The starting design was a 91-residue minibinder set against a DUF7740 domain-containing protein.

Target sequence: MKNEAEAFMSALTTLKLCWAIHKSNEAVRKCAGLLKRKFKEHLAYEAMRKIEGSSNPMLVITLAEWELGK

Starting binder sequence: MDEKKILKLARKIVKIDRKELKKMKGGSKSRRKAISNVIDVLDFFINDGGATPEQIAEFIENIVPQLKSDGMPEKILKKVDKILEEIIKLL

Predicted complex (target, then binder):
């Protein structure tokens, strides 16, 4: 995820803001589904799809941030 | 509270931001995509996301620093701030 990394990290930040304001896993999942369509790189698209499909999207977001920070 | 007027003002913010984004052809594609993503989430909350007017105003207020960091011109951010002030008055 080289060319889209900054946009992807910004998307994760936006999803965390969605949680903070709405306190809703469904809102976060819906926003992830929206945002996945904006990524061309497979890793970024699949990461958003995983968040969209998760029963615990905030955990998936946290793991994605940790993976990118390695 | 005039919810219809608040939503109309919030849609104006989306239009202003999208128009400026189309002009931002120099610089980082990744930063332009980040701006586009934030605008699209705002648009979703206005139209389909079930956000209250208060939540929409809070989202707009919190994304202004991010838009600035990603390269949105100060002139445009001043317009966004003025519209946000009007939204807050209607709350």
């Amino acid at each position: 995820m080289k060319n889209e990394a900054e946009a992807f990290m910004s998307a994760l930040t936006t999803l965390k803001l969605c949680w903070a304001i709405h306190k809703s896993n469904e809102a976060v999942r819906k926003c992830a589904g929206l945002l996945k369509r904006k990524f061309k790189e497979h890793l970024a698209y699949e990461a958003m799809r995983k968040i969209e499909g998760s029963s615990n999207p905030m955990l998936v977001i946290t793991l994605a941030e940790w993976e990118l920070g390695k | 509270m005039d919810e219809k007027k608040i939503l109309k003002l919030a849609r104006k913010i989306v239009k202003i931001d999208r128009k400026e984004l189309k002009k931002m052809k120099g610089g980082s594609k990744s930063r332009r995509k980040a701006i586009s993503n934030v605008i699209d989430v705002l648009d979703f909350f206005i139209n389909d996301g079930g956000a209250t007017p208060e939540q929409i105003a809070e989202f707009i207020e919190n994304i202004v620093p991010q838009l600035k960091s990603d390269g949105m011109p100060e002139k445009i951010l001043k317009k966004v701030d003025k519209i946000l002030e009007e939204i807050i008055k209607l709350l």

All structures and binding effects described here were computed, and would need experiments to confirm them.

The binder laid its second and third helices across a largely helical face of the target. On helix 2, R31, K33 and D40 formed salt bridges with target E6, E4 and K38, respectively. Further along, binder V41 rested on target T14 and L35, F44 on K30 and C31, and F45 on C18, H22 and C31. Helix 3 covered target L17 and I21, with hydrogen bonds from binder Q55 and Q66 on either side. Each mutant was made from the best design so far, called the current lead.

## Mutant 1: I63T

Binder I63, on helix 3, only grazed target L17. Swapping it for threonine appeared to impair predicted binding, and the starting design remained the lead. The mutant could not be placed reliably on the target, so no contacts were available to explain the loss.

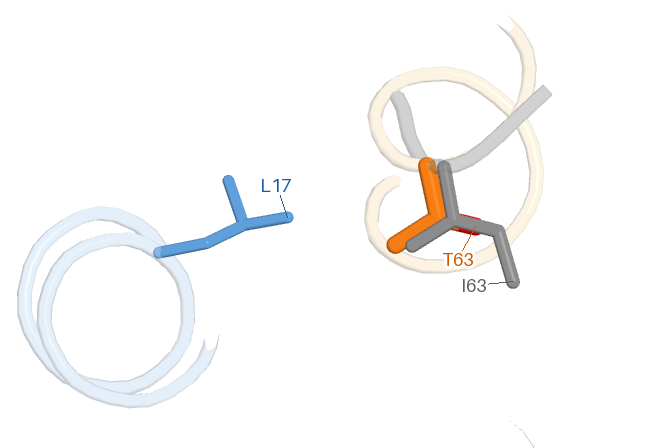
The I63T swap beside target L17, with the old side chain in gray, the new one in orange and the target in blue. Dashes in these pictures mark polar contacts in a single prediction; the text goes by what most predictions agree on, which may be fewer bonds.

## Mutant 2: Q66Y

Tyrosine replaced binder Q66, which hydrogen-bonded to target S10 from helix 3. The predicted change in binding was a large decrease, and the swap was dropped. No dependable bound structure emerged, but a rigid ring might have been unable to reproduce glutamine's hydrogen bonding.

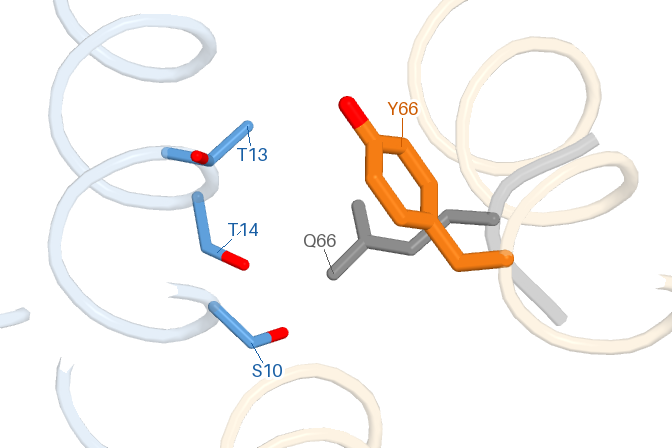
Q66Y laid onto the earlier design's pose, with target S10, T13 and T14.

## Mutant 3: D70L

Binder D70, on helix 3, held its negative charge close to that of target E6 and was swapped for leucine. Compared with the current lead, this mutant ranked far higher for predicted binding.

L70 lay against E6. Elsewhere, binder A34 met target A7 and the backbone of binder G49 hydrogen-bonded to target H22, although binder F45 lost target C31. The likely reason for the gain was relief of charge repulsion, since leucine is neutral and can rest on the carbon portion of a glutamate. D70L was carried forward.

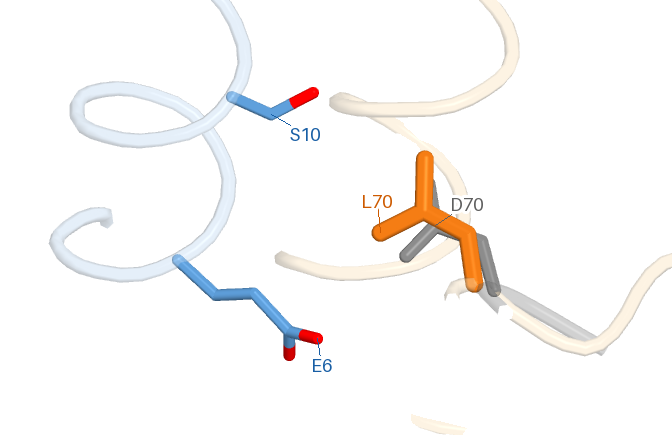
D70L with target E6 and S10.

## Mutant 4: I63T with L70 in place

I63T was tried on the new lead, where binder I63 still skimmed target L17. As a result of the swap, predicted affinity fell, and isoleucine stayed.

T63 touched L17 just as lightly. Binder F44 and F45 gained contact with target L34 and C31, respectively, while binder G49 lost its bond to target H22. With so little changed at position 63, the cost may have come from within the binder, where a smaller, polar residue could weaken packing.

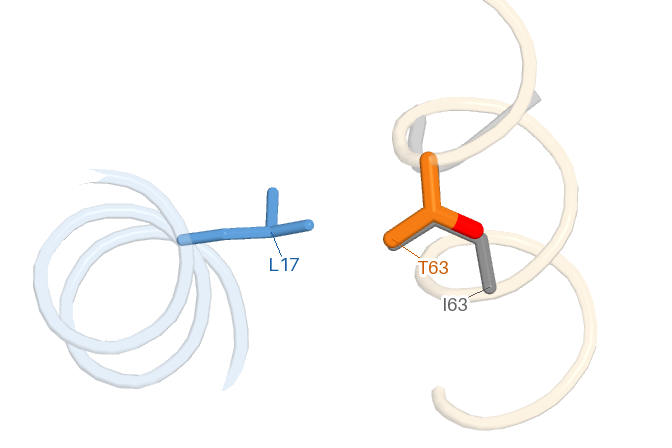
I63T in the L70 background, with target L17.

## Mutant 5: I63F

The same isoleucine, at the edge of contact with target L17, was enlarged to phenylalanine. The prediction was a probable impairment, and a large one, so the lead was unchanged.

F63 reached target T14 and L17, but the added contact did not explain the loss. Since threonine had also fared poorly, the site probably suited isoleucine's particular size and shape.

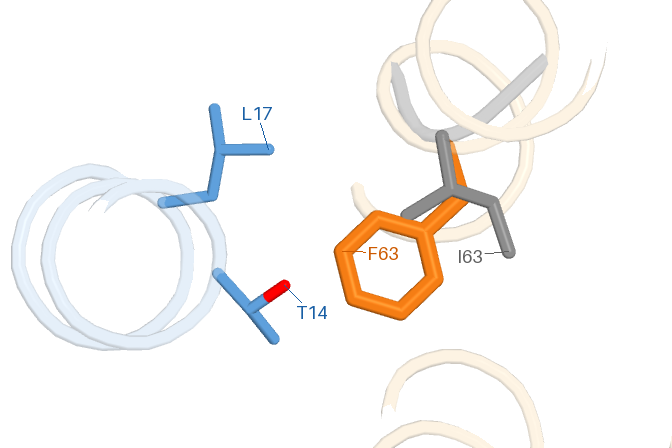
I63F with target T14 and L17.

## Mutant 6: S28F

Binder S28, a loop residue that brushed target E6, became phenylalanine. The swap appeared to impair predicted binding severely and was discarded. The mutant's placement was too uncertain to show why, though a large nonpolar ring may have been a poor match for this charged end of the interface.

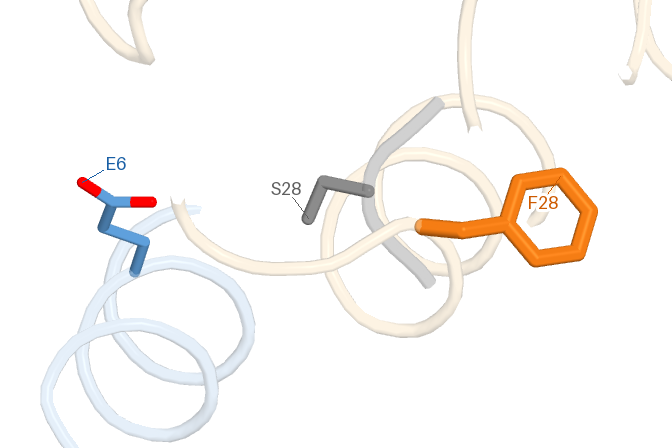
S28F with target E6.

## Mutant 7: E58G

Glycine replaced binder E58, which leaned on target I21 from helix 3. The computed change in binding was a steep decrease, and E58 was retained.

G58 scarcely reached I21. Binder K29 came near the like charge of target K40, and the bond from binder G49 to target H22 disappeared, although binder F44 and F45 gained packing. Glycine probably both uncovered I21 and loosened the helix.

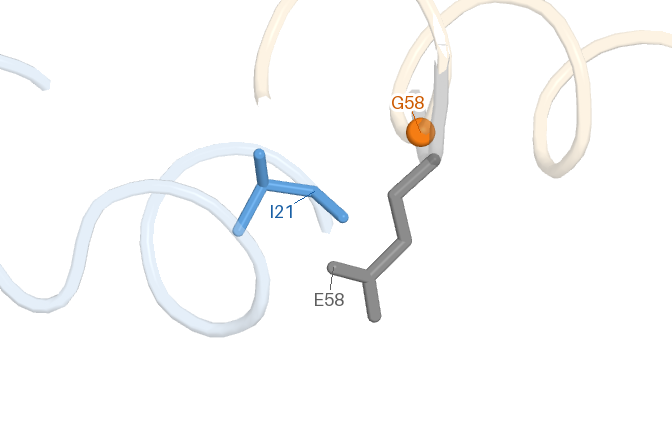
E58G with target I21.

## Mutant 8: Q55N

Binder Q55, on helix 3, lay against target I21 and hydrogen-bonded to its backbone. It was shortened to asparagine. Set against the current lead, the mutant ranked far lower for predicted binding and was not kept.

N55 still touched I21, but the hydrogen bond was gone. Asparagine carries the same amide on a chain one carbon shorter, which suggested that reach mattered.

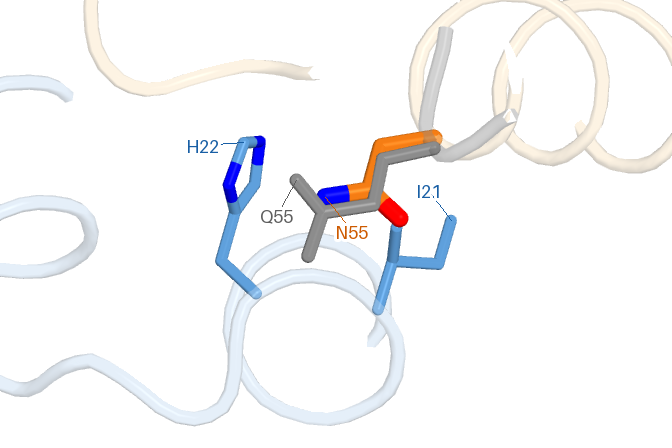
Q55N with target I21 and H22.

## Mutant 9: Q55V

Valine was next to replace binder Q55, with its packing and backbone bond at target I21. With this swap, modelled affinity dropped sharply, and glutamine again stayed.

V55 contacted target I21 and H22, and binder N62 also met I21. A valine side chain cannot hydrogen-bond, however. Both swaps at position 55 preserved packing and lost the bond, making that bond the likely requirement.

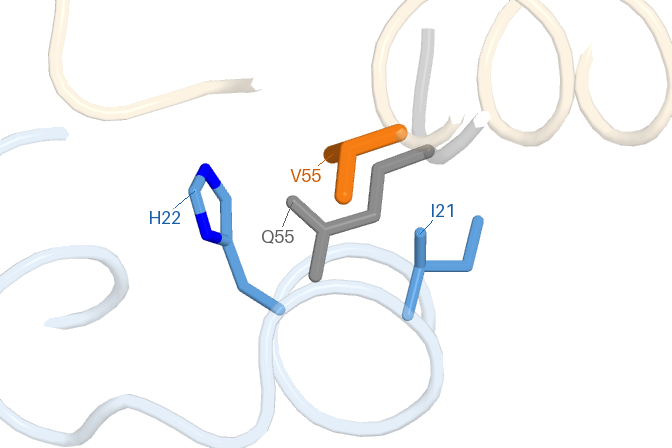
Q55V with target I21 and H22.

## Mutant 10: A34G

Binder A34, whose methyl group sat on target A7 from helix 2, was trimmed to glycine. Modelling indicated a probable impairment, and the lead stood.

G34 made only glancing contact with target A7 and S10. Other contacts shifted both ways: binder L70 moved from target E6 to S10, for example, and binder G49 lost its bond to target H22. Alanine plausibly supplied both a close fit and a steadier helix.

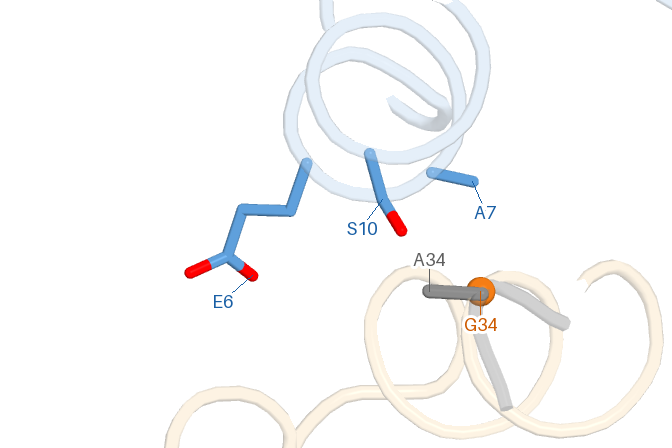
A34G with target E6, A7 and S10.

## Mutant 11: Q66I

In the current lead, binder Q66 hydrogen-bonded to the side chains of target S10 and T14 and to the S10 backbone. Swapping it for isoleucine appeared to weaken predicted binding greatly, so Q66 remained.

I66 merely skirted target T13 and L17, and new packing between binder D40 and target K38 did not make up the difference. Together with Q66Y, this suggested that the target's hydroxyl-bearing patch favored a flexible amide.

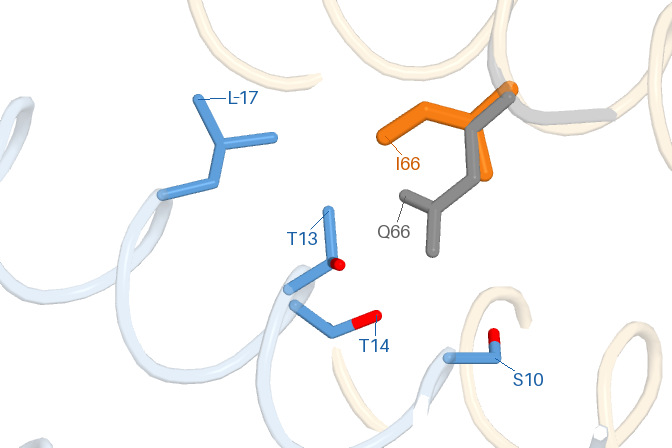
Q66I with target S10, T13, T14 and L17.

## Mutant 12: F44E

Binder F44, on helix 2, covered target K30 and C31 and was swapped for glutamate. The predicted effect on binding was a large decrease, and the mutant was set aside.

E44 formed a salt bridge with K30, as did binder D48. However, the ring's packing was lost, along with hydrogen bonds from binder S36 to target K38 and from binder G49 to target H22. Covering C31 and the lysine's hydrocarbon stem was apparently worth more than pairing with its charge.

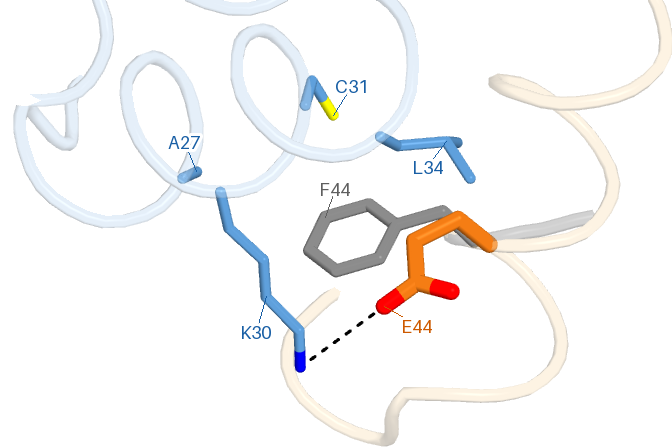
F44E with target A27, K30, C31 and L34.

## Mutant 13: N37Y

Tyrosine replaced binder N37, which nestled against target L35 and K38 from helix 2. Compared with the current lead, the mutant ranked far lower for computed binding and went no further.

Y37 kept those contacts, added target A7 and F39, and hydrogen-bonded to the K38 backbone. Meanwhile, binder K33 lost its own hold on A7 and that backbone, and binder S30 lost a bond to the backbone of target E6. The ring seemed to have gained its contacts at its neighbors' expense.

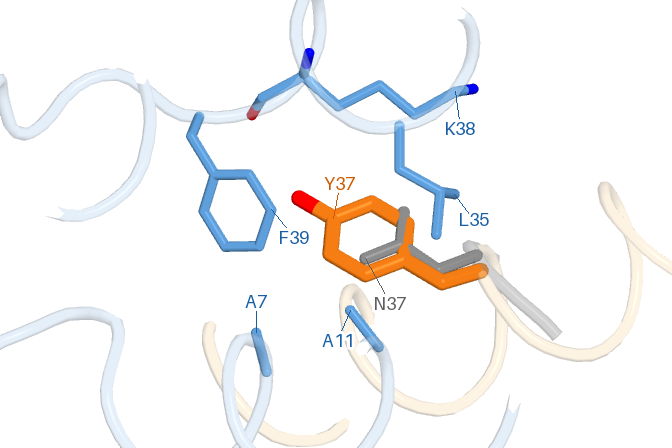
N37Y with target A7, A11, L35, K38 and F39.

## Mutant 14: F44G

A swap to glycine removed the binder F44 side chain from target K30 and C31. As a result, expected affinity fell steeply, and F44 was retained. No trustworthy binding arrangement was found. Loss of the ring was the likely common cause with F44E, perhaps compounded here by a more flexible helix.

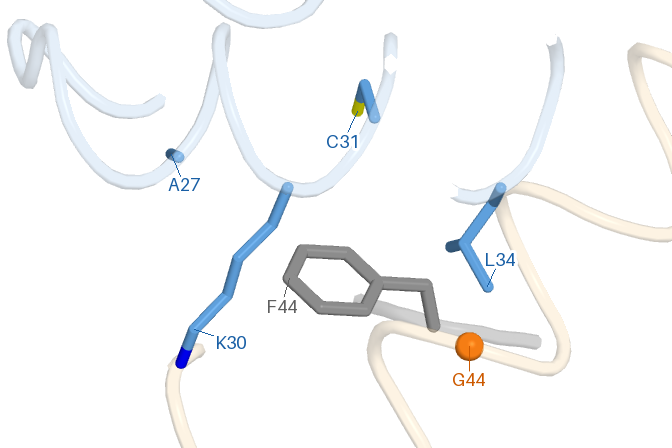
F44G with target A27, K30, C31 and L34.

## Mutant 15: N62A

Binder N62, resting on target L17 from helix 3, was swapped for alanine. The prediction was a probable improvement, and N62A joined D70L in the lead.

A62 kept the L17 contact, while binder F44 gained target A27 and binder L70 slipped off target E6. Alanine favors helices more than asparagine does, and its methyl group was probably a better neighbor for leucine than a polar amide.

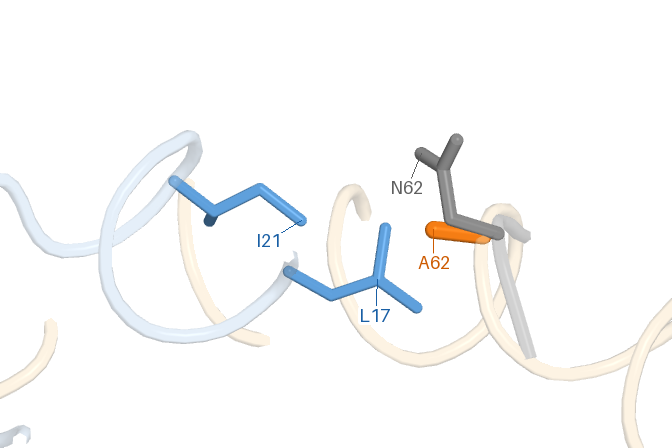
N62A with target L17 and I21.

## Mutant 16: A51L

Binder A51, a loop residue just within reach of target H22, became leucine. This appeared to impair modelled binding heavily, and the lead did not change.

L51 pressed against target I21 and H22, and binder F45 regained target C31. Yet binder K33, S36 and F44 lost contacts with target F39, K38 and A27, respectively. These shifts did not establish a cause, though the loop may have lacked room for leucine at this position.

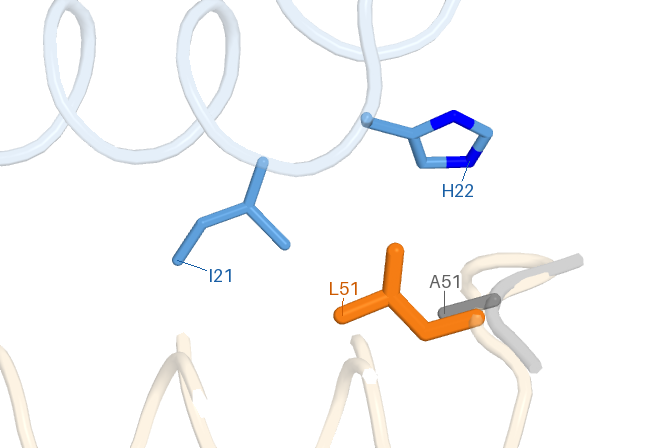
A51L with target I21 and H22.

## Mutant 17: G49L

Leucine replaced binder G49, a loop residue whose backbone hydrogen-bonded to target H22. The predicted change in binding was an increase, and G49L was carried forward.

L49 preserved the bond and added packing against target H22, A27 and K30, probably filling space that glycine had left empty. Binder K33, S36 and F44 lost the same contacts as in A51L, so those losses alone were unlikely to explain that earlier result.

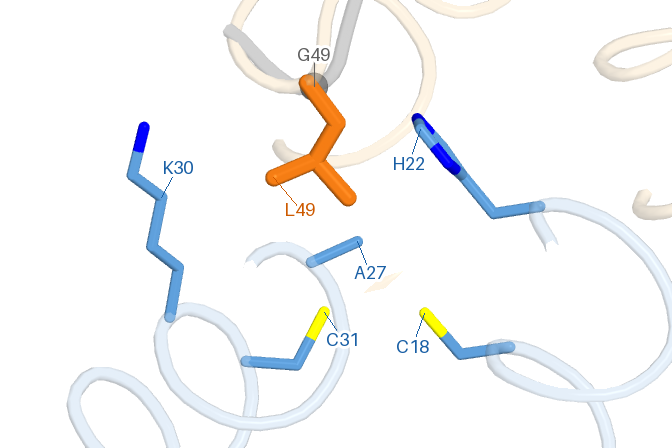
G49L with target C18, H22, A27, K30 and C31.

## Mutant 18: V41A

Binder V41, seated against target T14 and L35 from helix 2, was reduced to alanine. Judged against the current lead, the mutant ranked far lower for predicted binding and was rejected. Its position on the target was uncertain, but removing two methyl groups may have left a cavity in the middle of the interface.

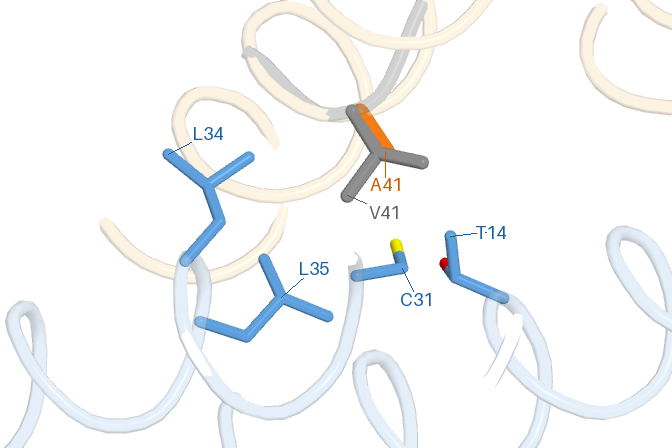
V41A with target T14, C31, L34 and L35.

## Mutant 19: F44Y

Binder F44, by now lying across target K30, C31 and L34, was swapped for tyrosine. Predicted affinity held about level, and the lead kept phenylalanine.

Y44 covered the same residues, although binder D40 lost its packing against target K38. Alongside the glutamate and glycine results, this suggested that the aromatic ring mattered and that an added hydroxyl made little difference.

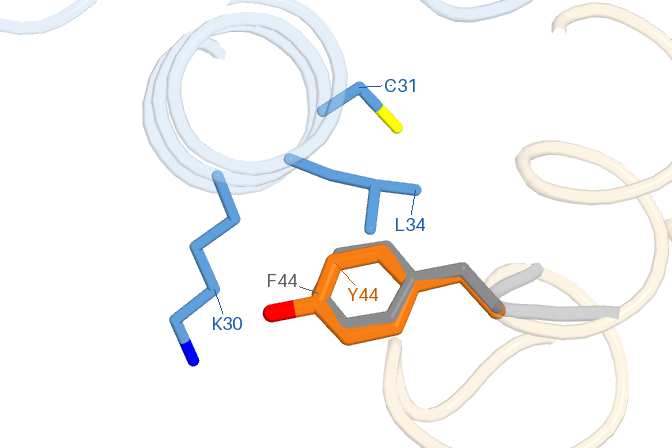
F44Y with target K30, C31 and L34.

## The resulting design

The best design overall carried D70L, N62A and G49L. It ranked far above the start for predicted binding, and its interface was modelled with confidence.

Final binder sequence: MDEKKILKLARKIVKIDRKELKKMKGGSKSRRKAISNVIDVLDFFINDLGATPEQIAEFIEAIVPQLKSLGMPEKILKKVDKILEEIIKLL

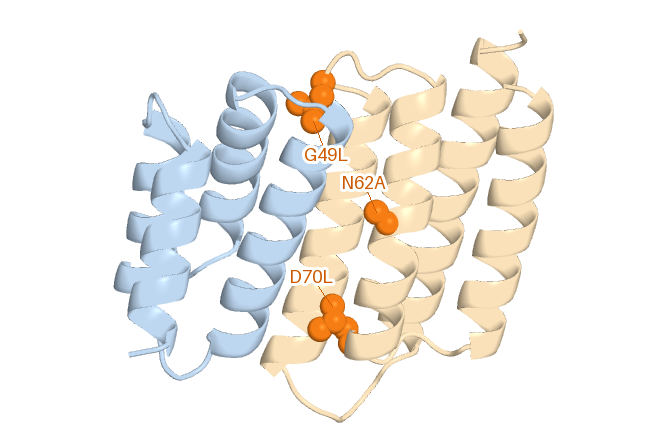
The final complex, with the target in pale blue, the binder in pale orange and the side chains changed by D70L, N62A and G49L as orange spheres.

## What the target wanted from a binder

The predictions favored a closely fitted nonpolar center: binder valine 41 against target T14 and L35, and an aromatic ring at binder position 44 over target K30, C31 and L34. Binder F45 and F59 covered the neighboring surface around target L17, C18, I21 and H22, though neither was varied. Around this center, the preferred binder residues were leucine at 49, alanine at 34 and 62, and isoleucine at 63.

Polar contacts seemed to depend on reach and shape. Glutamine was favored at binder position 55 for the backbone of target I21, and at 66 for target S10 and T14. Binder R31, K33 and D40 kept their salt bridges, whose value went untested, while neutral leucine was much preferred to aspartate at 70, near target E6.

The predictions argued against placing an acid beside that glutamate, putting glycine in the contacting helices, shrinking binder V41, or trading the ring at 44 for a salt bridge. They also disfavored the bulkier residues tried at binder positions 28, 37, 51 and 63, even where these touched more of the target.